Minibinder variants against a Glomeromycetes ubiquitin-like domain-containing protein

The binder covers an exposed β-strand and the end of a neighbouring helix near the N-terminus of its target, a ubiquitin-like domain-containing protein from Glomeromycetes. Strand 5 of the 82-residue binder pairs with that strand, while helices 1 and 2 lie against the adjoining surface. All structures and binding outcomes here are computed, not measured.

Target sequence: MMKFTVFLCIDEKMKVSLEINSDDTISQVKQKVEKLIQVKTENQELFLGNKQLKDNLKVTDYKIGSDENIRLVRKAEGGIQVFVKDTVPTSTKSSTAIIINPSSTVHDLKKKYNERTAFPIEHQRLIFKGKQLEDDRKLSEYKIKHESCIHLVARLPGGF

Starting binder sequence: SPVPELVVVIDENGEVVDVTVYAELTPYRLDYSFTDKGEEIRATMKRDKKTGEISTTHTKDLQDSPVGPQILEKYMRFFANQ

Computed backbone of the complex, before any changes:
Amino acid sequence: MMKFTVFLCIDEKMKVSLEINSDDTISQVKQKVEKLIQVKTENQELFLGNKQLKDNLKVTDYKIGSDENIRLVRKAEGGIQVFVKDTVPTSTKSSTAIIINPSSTVHDLKKKYNERTAFPIEHQRLIFKGKQLEDDRKLSEYKIKHESCIHLVARLPGGF
Amino acid sequence: SPVPELVVVIDENGEVVDVTVYAELTPYRLDYSFTDKGEEIRATMKRDKKTGEISTTHTKDLQDSPVGPQILEKYMRFFANQ
Repeated sequence: MMKFTVFLCIDEKMKVSLEINSDDTISQVKQKVEKLIQVKTENQELFLGNKQLKDNLKVTDYKIGSDENIRLVRKAEGGIQVFVKDTVPTSTKSSTAIIINPSSTVHDLKKKYNERTAFPIEHQRLIFKGKQLEDDRKLSEYKIKHESCIHLVARLPGGF
Repeated sequence: SPVPELVVVIDENGEVVDVTVYAELTPYRLDYSFTDKGEEIRATMKRDKKTGEISTTHTKDLQDSPVGPQILEKYMRFFANQ
């Protein structure tokens, strides 16, 4: 049994060191990945180059050495559906469904709403549970969940 | 010199606690350290000047620390936005 360090490539531009044992199964490596970056093992696919690593095989079965790059591909990243309800007094009170990750920012939500409705980002004021949402905050910081209803209050005509 | 910051985390008992993290930032490098259960845990993040790739290395026990992964996530996100 030998402990050594590999690099977990968590996206195209970021990698983090991970200590593994030569006797680890790939399932056990995925458990270490889950602990380190909080991605459930069932949502992980690990690759050495183009070769997918199989759960029941061992690190030694793939001849993985020190400082090698192991690429993580995440299955079924959980997006949530939220509703942006237009409450402008002169509007038809439409509701727009947006699929977005809770880790995305409020600005990202405004951008997706703009892409769907053409409503200018700079005119969007989003309210959730009585709080005006700040552009640089994550949706998860406001406890926005699947099927949450976010109210849009647009700026009134004139005076900008 | 390293600057202390209080980082809010959830401990192994599910309680909200603060961890003091000492960090030193330059454009291409972020070093940080903290103590968990009497052990000093250190991490280094580097940005490759040519590719922009960020690599993080850490000393023993970060991946086994109950709070280490939370602190890692915070600083990875922070450095990626620099």

Each design is made from, and compared with, the best so far, called the template. Mutations are always in the binder.

1. The Ile54→Leu variant is predicted to bind about as well as the template. At this strand 5 position, either residue makes backbone hydrogen bonds with target Lys13 and Lys15 and rests against target Met14. The two hydrophobic isomers appear interchangeable here, although binder Leu72 loses contact with target Val16. Ile54 stays.

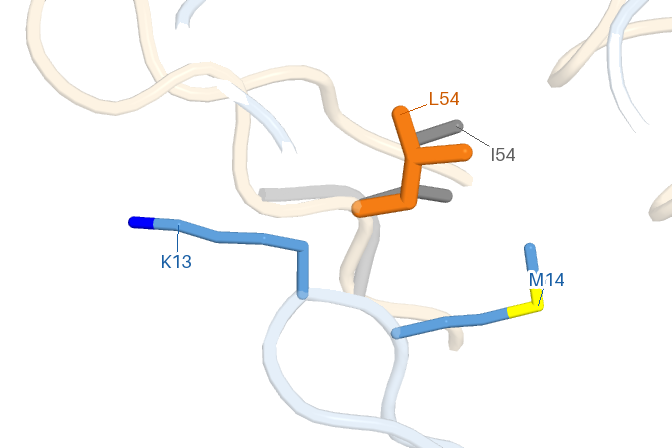
Ile54→Leu near target Lys13 and Met14, with the old binder laid onto the new pose, the old side chain gray, the new one orange and target residues blue. Here and below, any dashes link polar atoms that lie close in one sampled model; the text follows the consensus of the predictions, so the two can differ.

2. The binder bearing Thr56→Ala is predicted to engage the target more tightly than the template does. Alanine keeps the strand 5 backbone bonds to target Lys15 and Ser17 and the contact with target Val16. The pose shifts, and binder Glu53 loses its salt bridge to target Lys15. A small nonpolar side chain may sit more comfortably against valine than branched, polar threonine. This design becomes the template.

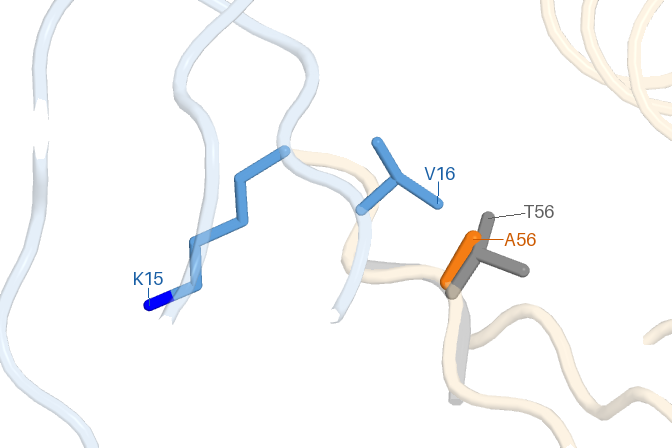
Thr56→Ala near target Lys15 and Val16, with the old binder laid onto the new pose.

3. Basically, Glu53→Asp leaves predicted binding where it is. Glutamate on strand 5 touches target Lys13 and Lys15, whereas the shorter aspartate, in a shifted pose, reaches only Lys13. The charge is conserved, and the lost contact seems to matter little. Glu53 is retained.

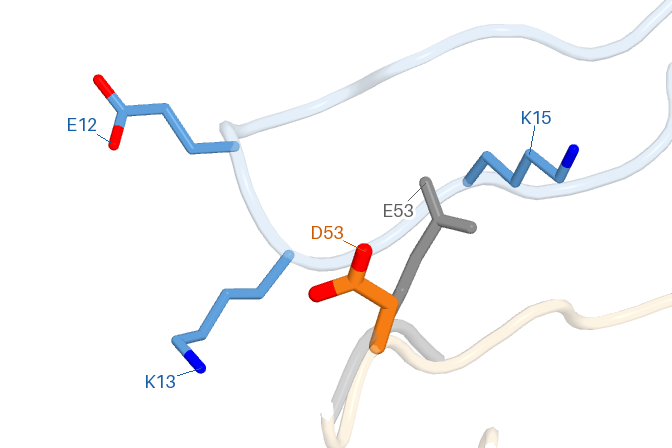
Glu53→Asp with target Glu12, Lys13 and Lys15.

4. Two mutations are made together: Ala56→Asp and Asp64→Arg. The predicted outcome is a steep decline in binding, and the binder cannot be placed reliably. Aspartate would put a charge against target Val16 within the strand pairing, while arginine on helix 1 would replace a salt bridge to target Lys35 with like charges. Either could be responsible, and neither is kept.

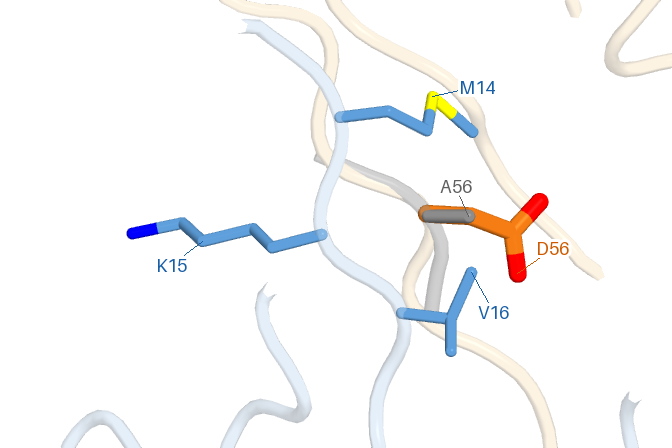
Ala56→Asp with target Met14, Lys15 and Val16.

5. With Gln70→Leu, the computed affinity stays about level. Glutamine on helix 2 has no consistent partner on the target, while leucine leans on target Gln38. The added contact brings no evident benefit, so the template stands.

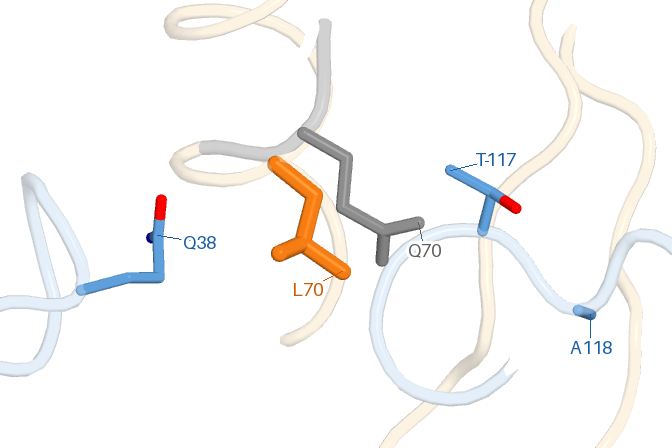
Gln70→Leu with target Gln38, Thr117 and Ala118.

6. The variant with Leu6→Val and Phe78→Pro is predicted to be a far weaker binder than the template. Neither Leu6 on strand 1 nor Phe78 on helix 2 steadily touches the target, yet the variant has no dependable bound structure. Proline may disrupt the helix, or valine may disturb the fold's packing; their effects cannot be separated. Both are dropped.

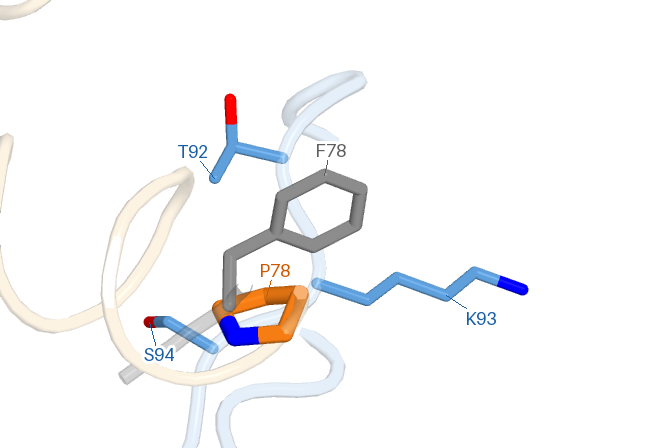
Phe78→Pro near target Thr92, Lys93 and Ser94, with the variant laid onto the template's pose.

7. The binder bearing Lys60→Arg is expected to hold the target about as tightly as the template does. Lysine on helix 1 already touches target Glu19, and arginine adds a salt bridge to it. The pose shifts, and binder Glu53 regains its bridge to target Lys15. Such charge pairs may barely repay the cost of shedding water. The template is unchanged.

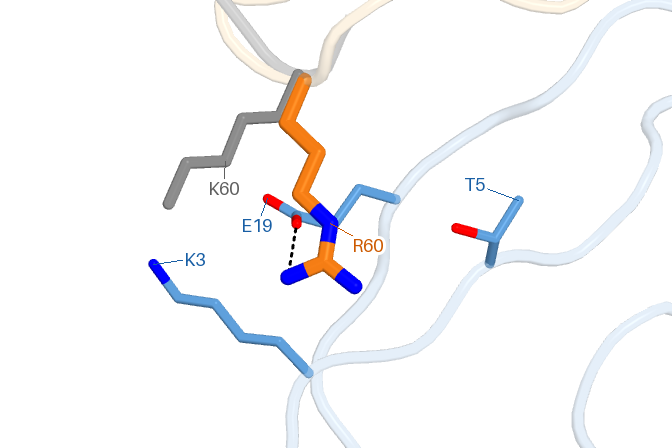
Lys60→Arg with target Lys3, Thr5 and Glu19.

8. In effect, Val8→Ala moves modelled binding neither up nor down. This strand 1 position has no lasting target contact with either side chain. The salt bridge from binder Glu53 to target Lys15 reappears, again without an accompanying gain. Val8 stays.

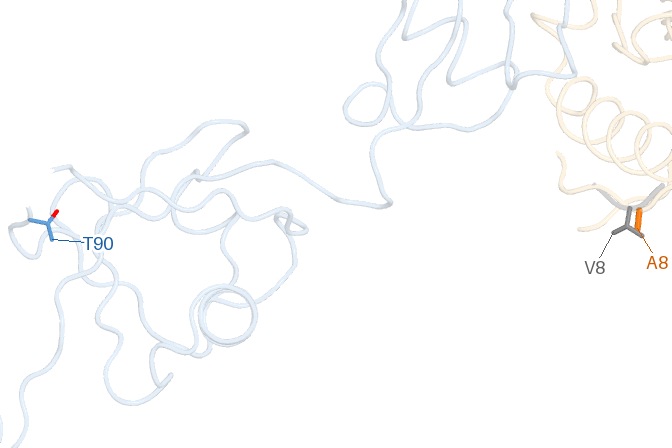
Val8→Ala with target Thr90.

9. The next mutation is Lys60→Pro, and the predicted outcome is improved binding. Proline lies against target Glu19 as lysine does, while the pose shifts and binder Gln63 leaves target Leu18. These contacts do not explain the gain. Proline often suits the start of a helix, so it may steady helix 1 just after strand 5. This design becomes the template.

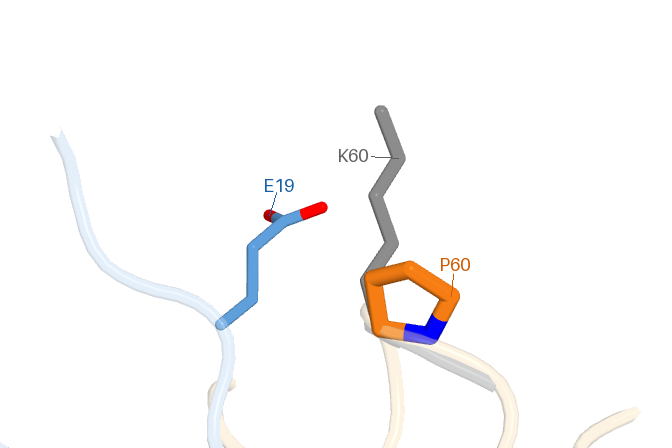
Lys60→Pro near target Glu19, with the old binder laid onto the new pose.

10. With Gln70→Phe, the predicted affinity falls sharply. In the template, this helix 2 glutamine only grazes target Gln38; with phenylalanine, no trustworthy binding arrangement emerges. Since leucine is tolerated on the earlier template, the rigid ring's bulk is a likelier cause than hydrophobicity alone. Gln70 remains.

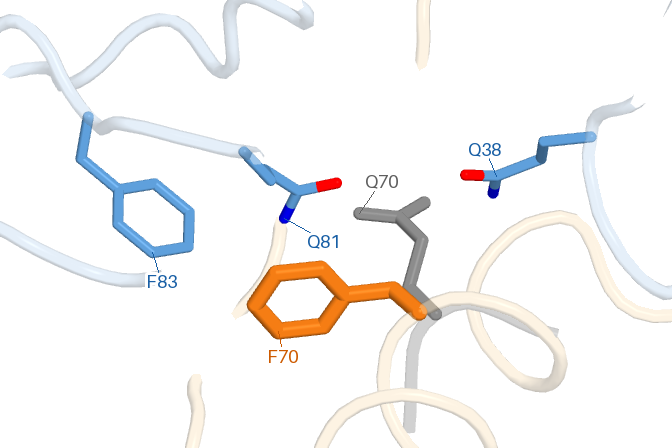
Gln70→Phe near target Gln38, Gln81 and Phe83, with the variant laid onto the template's pose.

11. The Glu40→Leu variant is modelled as a much weaker binder than the template. Glu40 on strand 4 makes no stable contact with the target, and the variant's placement is uncertain, so contacts offer no explanation. An indirect effect on the binder's fold is possible. The mutation is discarded.

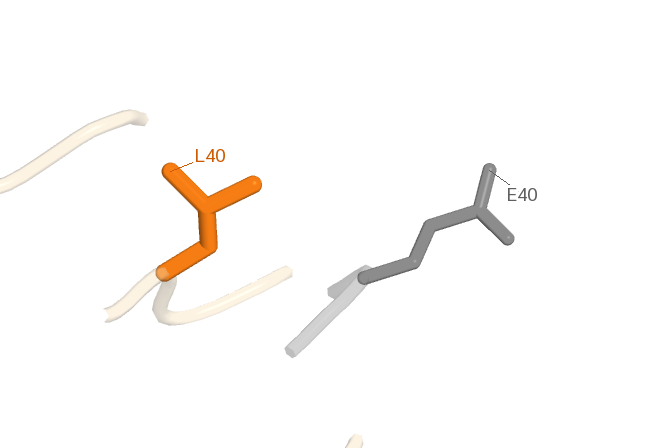
Glu40→Leu, with the variant laid onto the template's pose and no target residue near enough to draw.

12. The binder bearing Ser55→Thr and Glu73→Arg is predicted to grip the target more tightly than the template does. On strand 5, threonine keeps serine's contact with target Lys15 and also reaches target Phe7. On helix 2, where glutamate has no steady partner, arginine hydrogen-bonds to the backbone of target Lys35 and Leu36 and lies along target Ile37 and Gln38. Its positive tip plausibly suits the free carbonyls at the end of that target helix. Binder Gln63 gains a backbone hydrogen bond to target Lys35, binder Asp64 loses its salt bridge to that lysine, and binder Met76 leaves target Ile10. This design cannot apportion the credit, and both mutations enter the template.

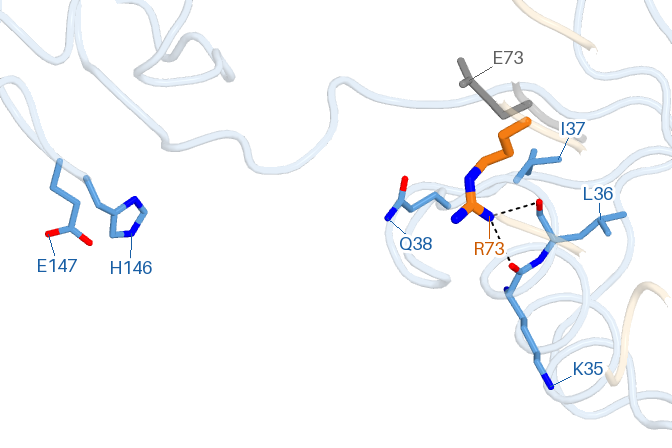
Glu73→Arg with target Lys35, Leu36, Ile37, Gln38, His146 and Glu147.

13. Together, Glu53→Asn and Pro69→Val push predicted binding downward. Position 53 trades target Lys15 for Lys13, and position 69 on helix 2 keeps target Leu36 but loses Lys35. Binder Pro60 leaves target Glu19, binder Gln63 loses its hydrogen bond there and meets target Lys32, and binder His58 no longer rests against target Ser17. Binder Asp61 also comes up against target Glu19, a like charge. This rearrangement may explain the decline, but cannot be assigned to either mutation. Neither is kept.

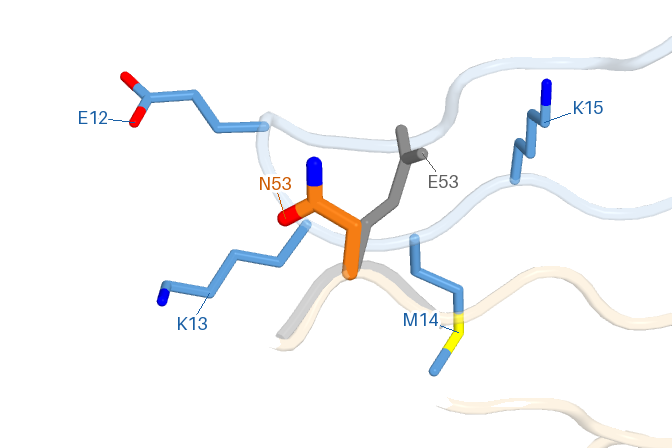
Glu53→Asn with target Glu12, Lys13, Met14 and Lys15.

14. A single mutation is made, Arg73→Ala, and computed binding declines. Alanine loses all of arginine's contacts with target Lys35 through Gln38. The backbone bond from binder Gln63 to target Lys35 goes too, as does a contact between binder Met76 and target Val16. Because Thr55 is still present, this supports a contribution from arginine itself, leaving threonine's share unknown. Arg73 stays.

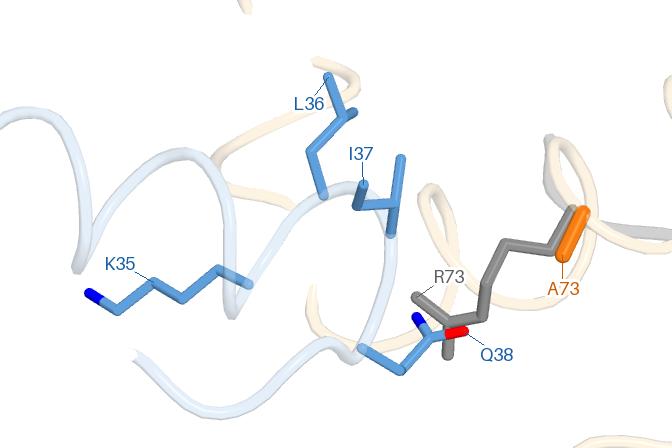
Arg73→Ala with target Lys35, Leu36, Ile37 and Gln38.

15. With Glu53→Tyr, the predicted affinity rises. Glutamate in this template touches only target Lys15. Tyrosine spreads across target Glu12, Lys13, Met14 and Lys15 and hydrogen-bonds to the Met14 backbone. A broad ring with a polar tip probably covers this junction of loop and strand better than the smaller polar side chains do. This design becomes the template.

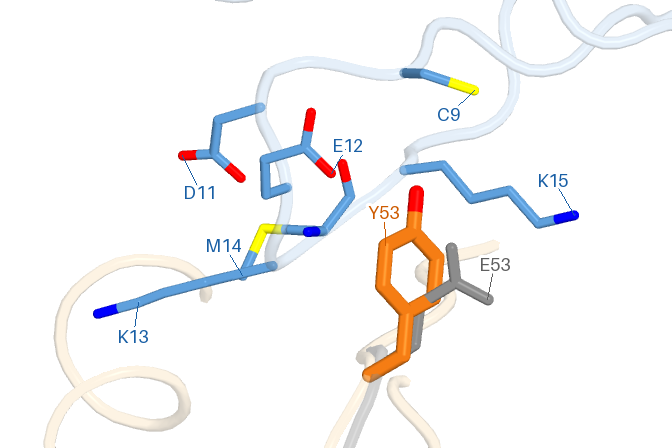
Glu53→Tyr with target Cys9 and Asp11 through Lys15.

16. The variant with His58→Ser and Gln63→Glu is predicted to bind far more weakly than the template. On strand 5, serine keeps a backbone hydrogen bond to target Ser17 but loses histidine's side-chain bonds and packing there. On helix 1, glutamate gives up glutamine's bonds to target Glu19 and Lys35 and touches only target Lys32; unlike glutamine, its charged side chain cannot donate a hydrogen bond. Binder Asp61 replaces Pro60 against target Glu19, and binder Met76 leaves target Val16. The lost hydrogen bonds are a likely cause, though neither mutation is tested alone. Both are rejected.

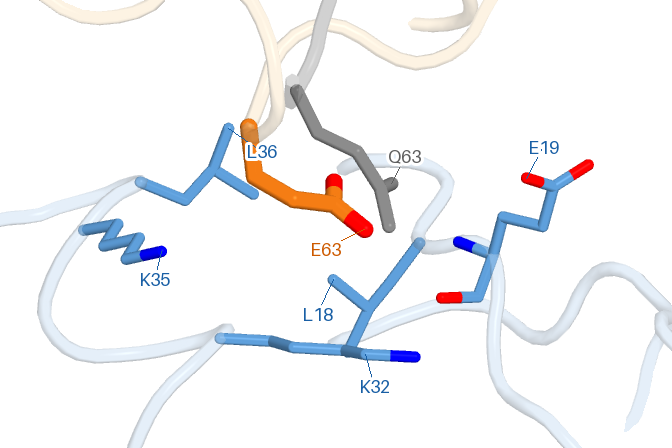
Gln63→Glu with target Leu18, Glu19, Lys32, Lys35 and Leu36.

The best overall is design 15, which carries Glu53→Tyr, Ser55→Thr, Thr56→Ala, Lys60→Pro and Glu73→Arg. It is predicted to bind far better than the starting design, with a confidently modelled interface.

Final binder sequence: SPVPELVVVIDENGEVVDVTVYAELTPYRLDYSFTDKGEEIRATMKRDKKTGYITATHTPDLQDSPVGPQILRKYMRFFANQ

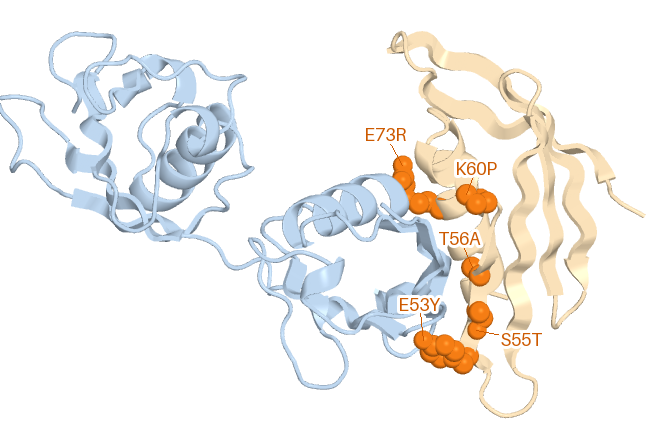
The final complex, with the target pale blue, the binder pale orange and side chains that differ from the start as orange spheres.

The predictions favor a binder whose residues 53 to 58 run along target Lys13 to Ser17, held by backbone hydrogen bonds. Along this strand they favor tyrosine at 53, a hydrophobic isoleucine or leucine at 54 against target Met14, and small alanine at 56 against target Val16. Binder Thr55 and Thr57 cover target Phe7, though their individual value is untested. The hydrogen bonds from binder His58 to target Ser17 and from binder Gln63 to target Glu19 and Lys35 appear worth preserving together.

In the binder's helices, the predictions favor proline at 60 and arginine at 73, which reaches the backbone at the end of the target helix. Binder Pro69, Leu72 and Met76 supply nonpolar cover for target Leu36, Ile10, Met14 and Val16. Extra salt bridges to target Lys15 and Glu19 bring no clear predicted gain.

The predictions disfavor phenylalanine at binder position 70, alanine at 73 and leucine at 40, even though 40 lies outside the interface. They also disfavor Asp56 with Arg64, Val6 with Pro78, Asn53 with Val69, and Ser58 with Glu63, each assessed only as a pair.